# Antibody edits against a Bacillales rhodanese domain-containing protein

Target, a rhodanese domain-containing protein from Bacillales: MKTIKPVELSNRLQKNEEVFILDVRAEEKYNHYHIKEQYIHSVNIEKTHIFDENDMESISSLPKDKEIIITCTTGNSARKCAEILAEKEFNVTLLEGGITAWKDYKATK

Starting antibody Fv: VH: QVQLVQSGAEVKKPGASVKVSCKASGYTFTKYQMHWVRQAPGQGLEWMGYIWARLDSIKYNEKFKGKATMTSDTSASTAYMELSSLRSDDTAVYYCARRGSSGNNYFAYWGQGTTVTVSS VL: DIVMTQSPSTLSASVGDRVTITCKASQSISKYLAWYQQKPGKAPKLLISDASTLQSGVPSRFSGSGSGTEFTLTISSLQPDDFATYFCQQYYLSPVTFGQGTKLEIK

Predicted complex (target, then binder):
């Protein structure tokens, strides 16, 4: 499975590269905090809608022809979702360490 | 070869419960959801829900919440469905089913079915 | 819930006929539709996935078409082994739902 580290994501954003992020946490957690910067298009789809393989409507707006960077708090749920979406032929990349690793990286800048 | 082998037919009285088993072979049991589908006599098919051991994920069709309880034993590669407080309209054939390899929930593999008859 | 409506409910035809069974969804399901054949006392058998993809081991006389809300299953030259009940199924939106079935009878 493809992965990306926080430093690599940050470098792409510094180059003004547009990035699509899927956050699979609960809506409450997403509304409290999520990765949000100028070149990021961020969407929230809670993991149980992805675990339900009958729920194609919930994922119908996800791009098939663009990379989707998937995240959650620590990366565990996002890894499971990435595996499911990859079987449905989405182009998926896991953010290593999730939101926690991103916050830690940004705190050291 | 994927195979799903279900437990035998059951005859029960109203108010009893029944537990149907579905033993899987020929694949990694935890990798796929196990679905349950019922077919009442002379009627169509109704999806009841799934259990997915890898994710500790269970989803019930709302119609069957409180009636059906899905469990699994991963060491035995076996899924179970228990029906409680049986009524005559629970009389049906109950199938376990697994999706194909594409990630979409069309059912490529089916158990042979378990007939549950509820009569007084 | 997405309602799947099949037509006709019963179809009588002769060996060698071309037959068509229709399935209509109450809302768009894109191409997320499967067709099954079921014989008495047996589990359903998957014939077609994703509206038109023929499953391995299914005779080429079976074909499927359609997208959105209307779908067809066609048997180009009916054989004696083809009398059965046929079901469509959507897997676009949970809960998964099936059509009520079409019984194909050989004259």
């Amino acid at each position: 499975m493809k992965t990306i580290k926080p430093v690599e994501l940050s470098n792409r954003l510094q180059k003004n590269e547009e990035v699509f992020i899927l956050d699979v946490r609960a809506e409450e957690k997403y509304n409290h905090y999520h990765i949000k910067e100028q070149y990021i298009h961020s969407v929230n789809i809670e993991k149980t809608h992805i675990f339900d393989e009958n729920d194609m409507e919930s994922i119908s707006s996800l791009p098939k022809d663009k990379e989707i960077i998937i995240t959650c708090t620590t990366g565990n749920s996002a890894r499971k979702c990435a595996e499911i979406l990859a079987e449905k032929e989405f182009n998926v990349t896991l953010l290593e360490g999730g939101i926690t690793a991103w916050k830690d990286y940004k705190a050291t800048k | 070869q994927v195979q799903l082998v279900q437990s035998g037919a059951e005859v029960k009285k109203p108010g009893a419960s029944v537990k149907v088993s579905c033993k899987a072979s020929g694949y990694t049991f935890t990798k796929y959801q196990m679905h349950w589908v019922r077919q009442a006599p002379g009627q169509g098919l109704e999806w009841m829900g799934y259990i997915w051991a890898r994710l500790d994920s269970i989803k019930y069709n709302e119609k069957f919440k409180g009636k059906a309880t899905m469990t699994s034993d991963t060491s035995a590669s076996t899924a179970y469905m228990e029906l409680s407080s049986l009524r005559s309209d629970d009389t049906a054939v109950y199938y376990c089913a697994r999706r194909g390899s594409s990630g979409n929930n069309y059912f490529a593999y089916w158990g042979q079915g378990t007939t549950v008859t509820v009569s007084s | 819930d997405i309602v799947m409506t099949q037509s006709p409910s019963t179809l009588s035809a002769s060996v060698g006929d071309r037959v068509t069974i229709t399935c209509k969804a109450s809302q768009s399901i894109s191409k997320y539709l499967a067709w099954y054949q079921q014989k008495p006392g047996k589990a359903p058998k998957l014939l077609i996935s994703d509206a038109s993809t023929l499953q391995s081991g299914v005779p080429s006389r079976f074909s499927g078409s359609g997208s959105g809300t209307e779908f067809t299953l066609t048997i180009s030259s009916l054989q004696p082994d083809d009398f059965a009940t046929y079901f469509c199924q959507q897997y676009y939106l949970s809960p998964v739902t099936f059509g009520q079935g079409t019984k194909l009878e050989i004259k």

The site comprises an acidic loop, including D52 through E57, and helical residues including F51, K80, E83, I84, E87 and K88. Antibody residues are labelled heavy or light and numbered sequentially along each chain; unlabelled residues are the target's. All structures and effects on binding are computational predictions, not measurements. Each candidate is made from and compared with the template, the best design so far.

## 1. Heavy Y50M

Q: What does heavy Y50M do in CDR-H2?

A: Predicted binding is essentially unchanged, and the template stays. Tyrosine only grazes F51 and D52, and methionine grazes E53, suggesting that neither contributes much here.

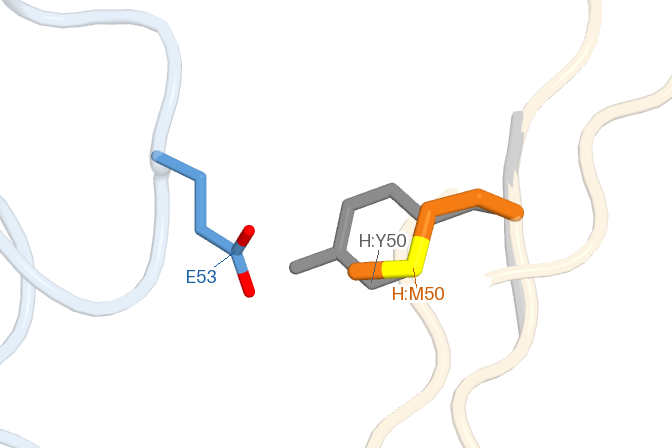
Heavy Y50M near E53, with the old binder overlaid on the new pose (old side chain gray, new orange, target blue). The close-ups each come from a single predicted structure, whose polar contacts are dashed; the discussion ignores those that don't recur across predictions.

## 2. Heavy N105F

Q: How does heavy N105F fare in CDR-H3?

A: It ranks far better and becomes the template. Asparagine hydrogen-bonds to N54, whereas phenylalanine lies against both E53 and N54. Heavy G103 gains a backbone hydrogen bond with E87. The broader packing seems to outweigh the loss of heavy K59's salt bridge to D52.

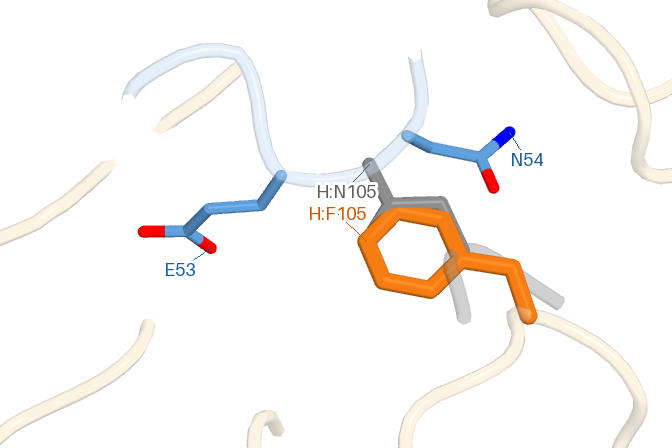
Heavy N105F with E53 and N54.

## 3. Heavy S57Y

Q: What follows from heavy S57Y in CDR-H2?

A: Computed binding goes down sharply. Serine hydrogen-bonds to E53, and a bulky ring may not fit in its place. The candidate cannot be placed reliably on the target, so its contacts are unknown.

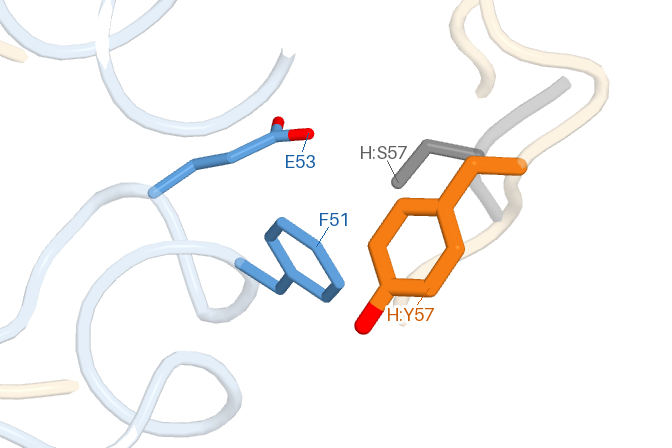
Heavy S57Y overlaid on the template's pose, with F51 and E53.

## 4. Light Y92M

Q: How does light Y92M in CDR-L3 compare?

A: It ranks worse. Methionine keeps the backbone hydrogen bond with M56 and the contact with E57, but loses tyrosine's packing against M56. A flat ring probably covers that hydrophobic side chain better.

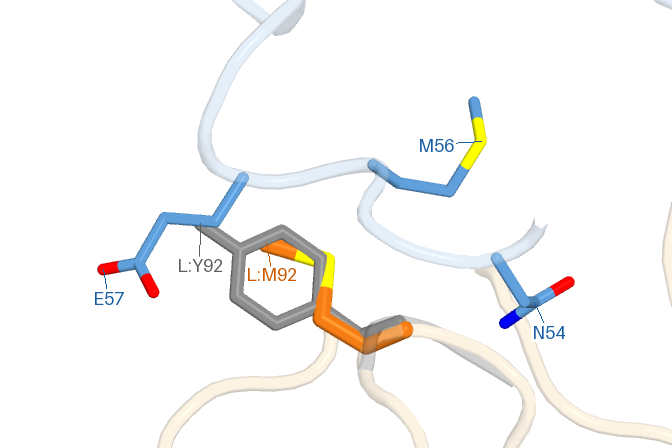
Light Y92M with N54, M56 and E57.

## 5. Heavy G103L

Q: What happens with heavy G103L in CDR-H3?

A: The edit is predicted to destabilize the complex greatly. Glycine's backbone hydrogen-bonds to E87 and K88, a close approach that may leave no room for a side chain. The pose with leucine is uncertain.

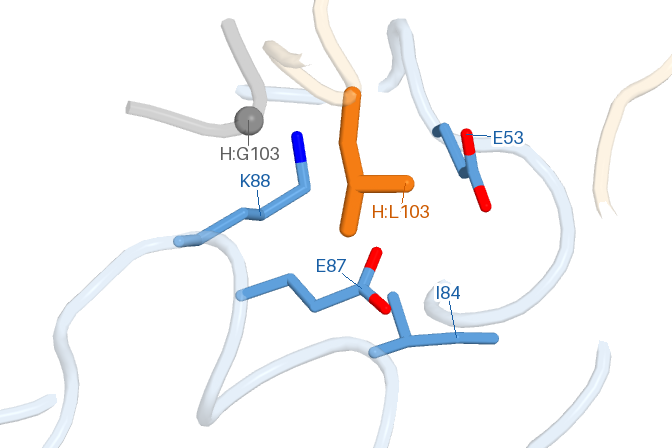
Heavy G103L with E53, I84, E87 and K88.

## 6. Heavy K31Y, heavy S102Y and light Y92E

Q: What do heavy K31Y, heavy S102Y and light Y92E do together?

A: Predicted binding is much reduced, and no dependable pose emerges. In the template, heavy K31 (CDR-H1) skims E87, heavy S102 (CDR-H3) skims E87 through E89, and light Y92 covers M56 and E57. A glutamate could be repelled by E57, but no single edit can be blamed.

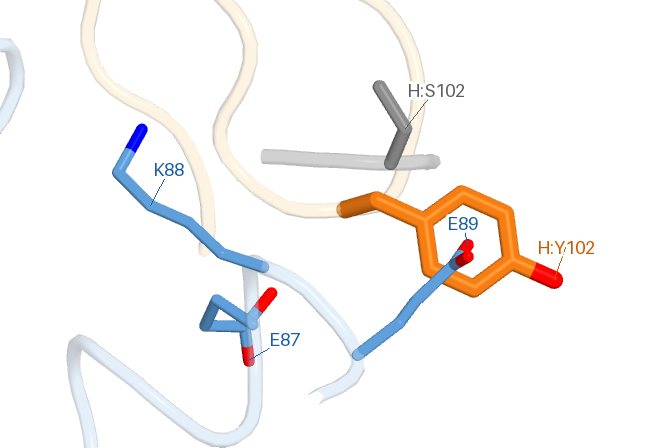
Heavy S102Y overlaid on the template's pose, with E87, K88 and E89.

## 7. Heavy R99F, heavy S102Y and light S94G

Q: What about combining heavy R99F, heavy S102Y and light S94G?

A: This candidate ranks far worse, with its placement unresolved. Phenylalanine cannot replace heavy R99's salt bridge from CDR-H3 to E87, and glycine may loosen CDR-L3 where light S94's backbone bonds to N54. Heavy S102Y again adds bulk near E87, but is never tested alone.

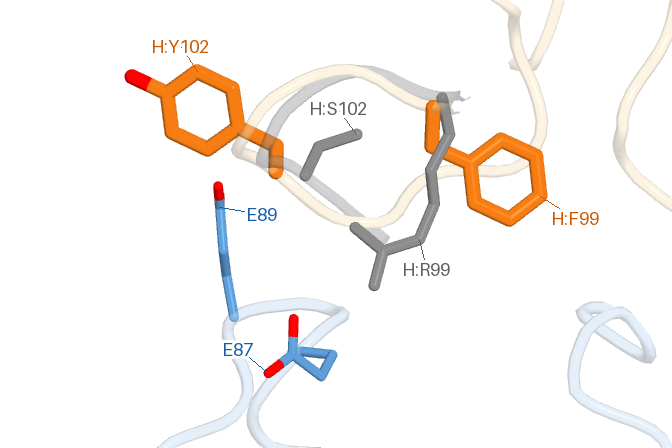
Heavy S102Y and heavy R99F overlaid on the template's pose, with E87 and E89.

## 8. Heavy F105L

Q: What is the effect of heavy F105L?

A: Computed binding goes down. Leucine still meets E53 and N54, while packing elsewhere is both gained and lost, so the contacts offer no clear explanation. The larger aromatic face may simply fit better.

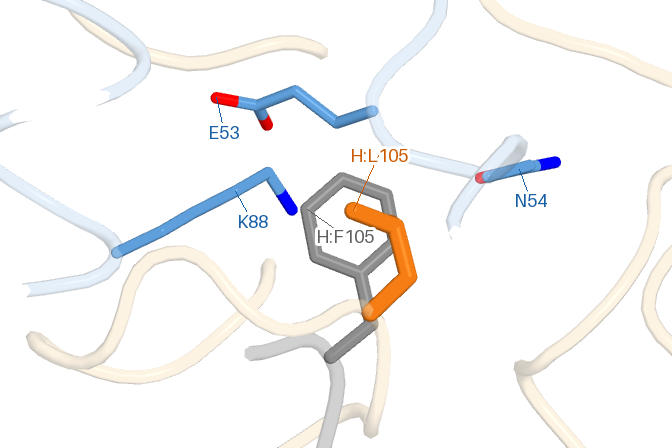
Heavy F105L with E53, N54 and K88.

## 9. Light L93N

Q: How does light L93N fare in CDR-L3?

A: Predicted binding is greatly reduced. Leucine rests against D55, and a polar asparagine may fail to support that packing, though the new pose is too uncertain to tell.

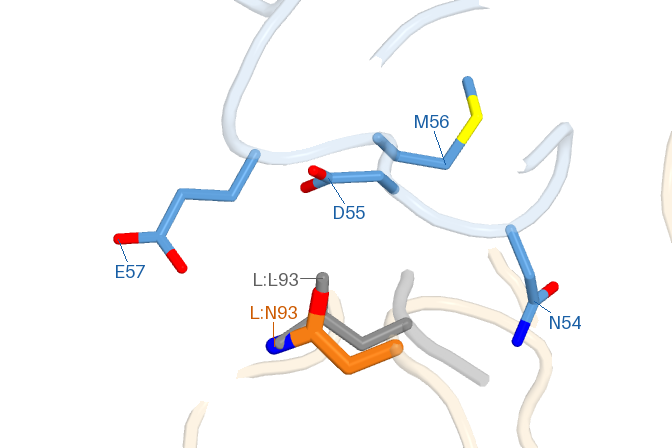
Light L93N with N54, D55, M56 and E57.

## 10. Light Y91K

Q: What does light Y91K do in CDR-L3?

A: Predicted binding is improved, making this the template. Tyrosine only brushes N54 and M56, while lysine lies against N54 and hydrogen-bonds to it. A flexible, positive donor plausibly suits the acidic loop. The pose also shifts: heavy Q33 gains a hydrogen bond to F51's backbone, and heavy G103 loses its bond to K88.

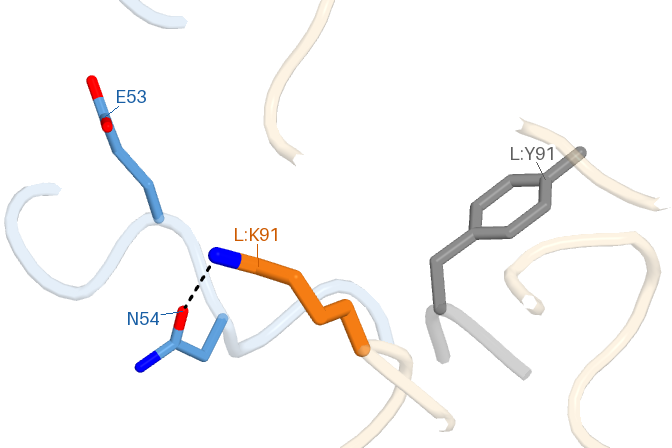
Light Y91K with E53 and N54.

## 11. Heavy L55F, heavy F105N and light L93I

Q: What comes of heavy L55F, heavy F105N and light L93I together?

A: They are predicted to stabilize the complex, and all carry forward. In CDR-H2, heavy F55 adds I84 to leucine's contacts with F51 and K80. Heavy N105 trades the ring's packing against E53, E87 and K88 for a hydrogen bond to E53's backbone. Light I93 still touches E57 but loses a backbone bond with N54. Since phenylalanine earlier outranks asparagine at heavy 105, the other edits may be compensating, though none is isolated.

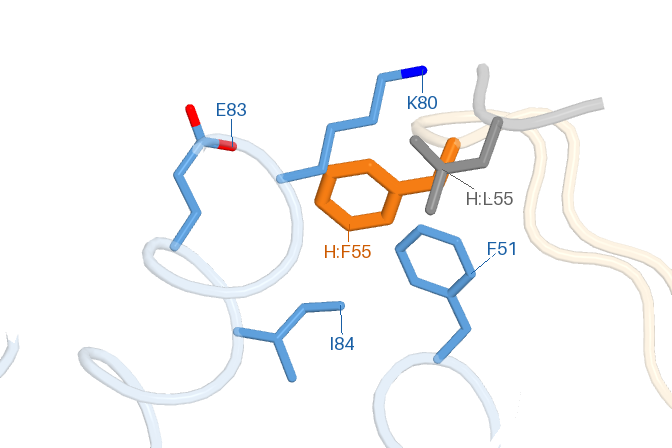
Heavy L55F with F51, K80, E83 and I84.

## 12. Light K91R

Q: How does light K91R compare?

A: It ranks worse. Arginine stays against N54 but exchanges lysine's hydrogen bond there for one to E53's backbone. It also brings positive charge near K88, and either change could be the cost.

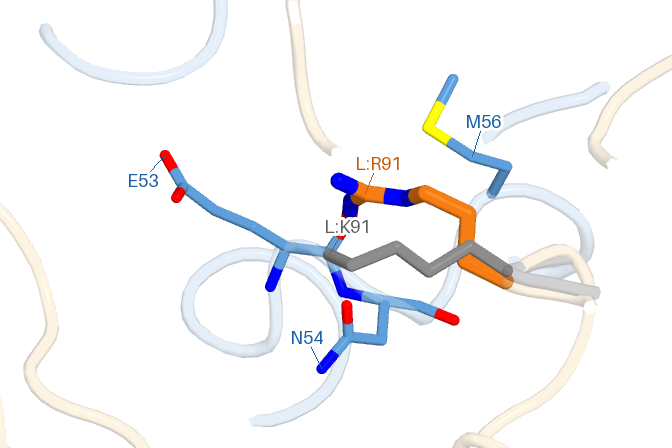
Light K91R with E53, N54 and M56.

## 13. Heavy F55L, heavy N105F and light K91R

Q: What happens when heavy F55L and heavy N105F accompany light K91R?

A: Computed binding goes up, and this candidate becomes the template. Heavy L55 gives up I84, while heavy F105 again spans E53, E87 and K88, and heavy R99 recovers its salt bridge to E87. Light R91, though still near K88, now hydrogen-bonds to both N54 and E53's backbone and reaches M56. Arginine's value may depend on its neighbours, but the gain belongs to the combination.

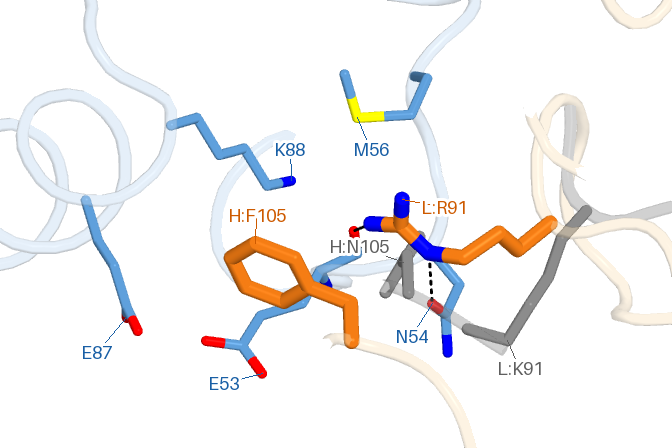
Light K91R and heavy N105F with E53, N54, M56, E87 and K88.

## 14. Light Y32F

Q: What follows from light Y32F in CDR-L1?

A: It ranks about the same, so the template keeps tyrosine. Either ring sits against M56, suggesting that the hydroxyl matters little.

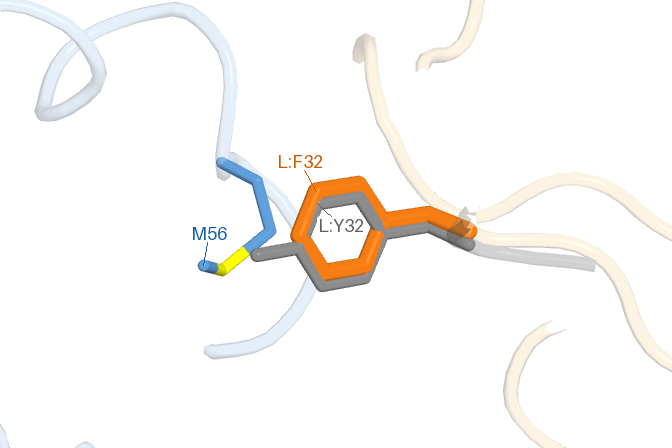
Light Y32F with M56.

## 15. Light R91L

Q: What is the effect of light R91L?

A: Predicted binding is reduced. Leucine still touches N54 but loses the hydrogen bonds and the M56 contact, which apparently matter more than removing a like charge near K88.

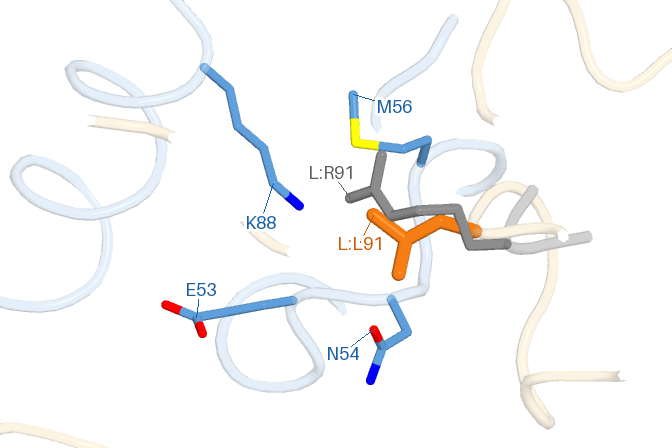
Light R91L with E53, N54, M56 and K88.

## The resulting design

Candidate 13 is best overall and ranks far better than the start, from which it differs by heavy N105F, light Y91R and light L93I.

Its sequence: VH: QVQLVQSGAEVKKPGASVKVSCKASGYTFTKYQMHWVRQAPGQGLEWMGYIWARLDSIKYNEKFKGKATMTSDTSASTAYMELSSLRSDDTAVYYCARRGSSGNFYFAYWGQGTTVTVSS VL: DIVMTQSPSTLSASVGDRVTITCKASQSISKYLAWYQQKPGKAPKLLISDASTLQSGVPSRFSGSGSGTEFTLTISSLQPDDFATYFCQQRYISPVTFGQGTKLEIK

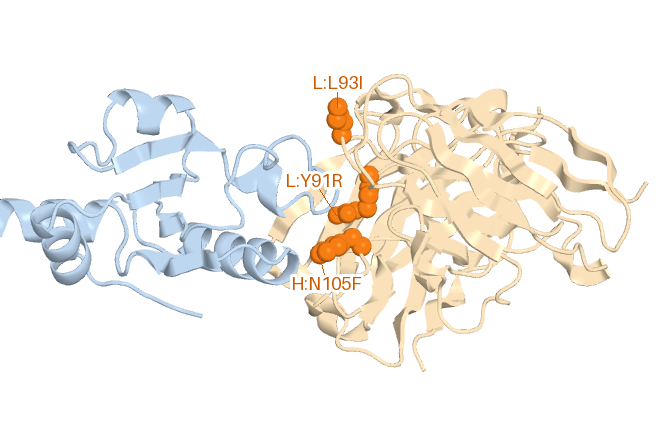
The final complex, with the target pale blue, the binder pale orange and side chains that differ from the start as orange spheres.

## What this target wants

The predictions favor aromatic packing: phenylalanine at heavy 105 against E53, E87 and K88, and rings at light 32 and 92 against M56. Light 91 does best with a long, positive hydrogen-bond donor reaching N54, either lysine or arginine depending on context. Hydrophobic side chains suit heavy 55 and light 93. In the final model, heavy R54, K59 and R99 form salt bridges with the site's acidic residues, though none is tested alone.

The predictions argue against bulk at heavy 57 and 103, asparagine at light 93, and leucine at heavy 105 or light 91.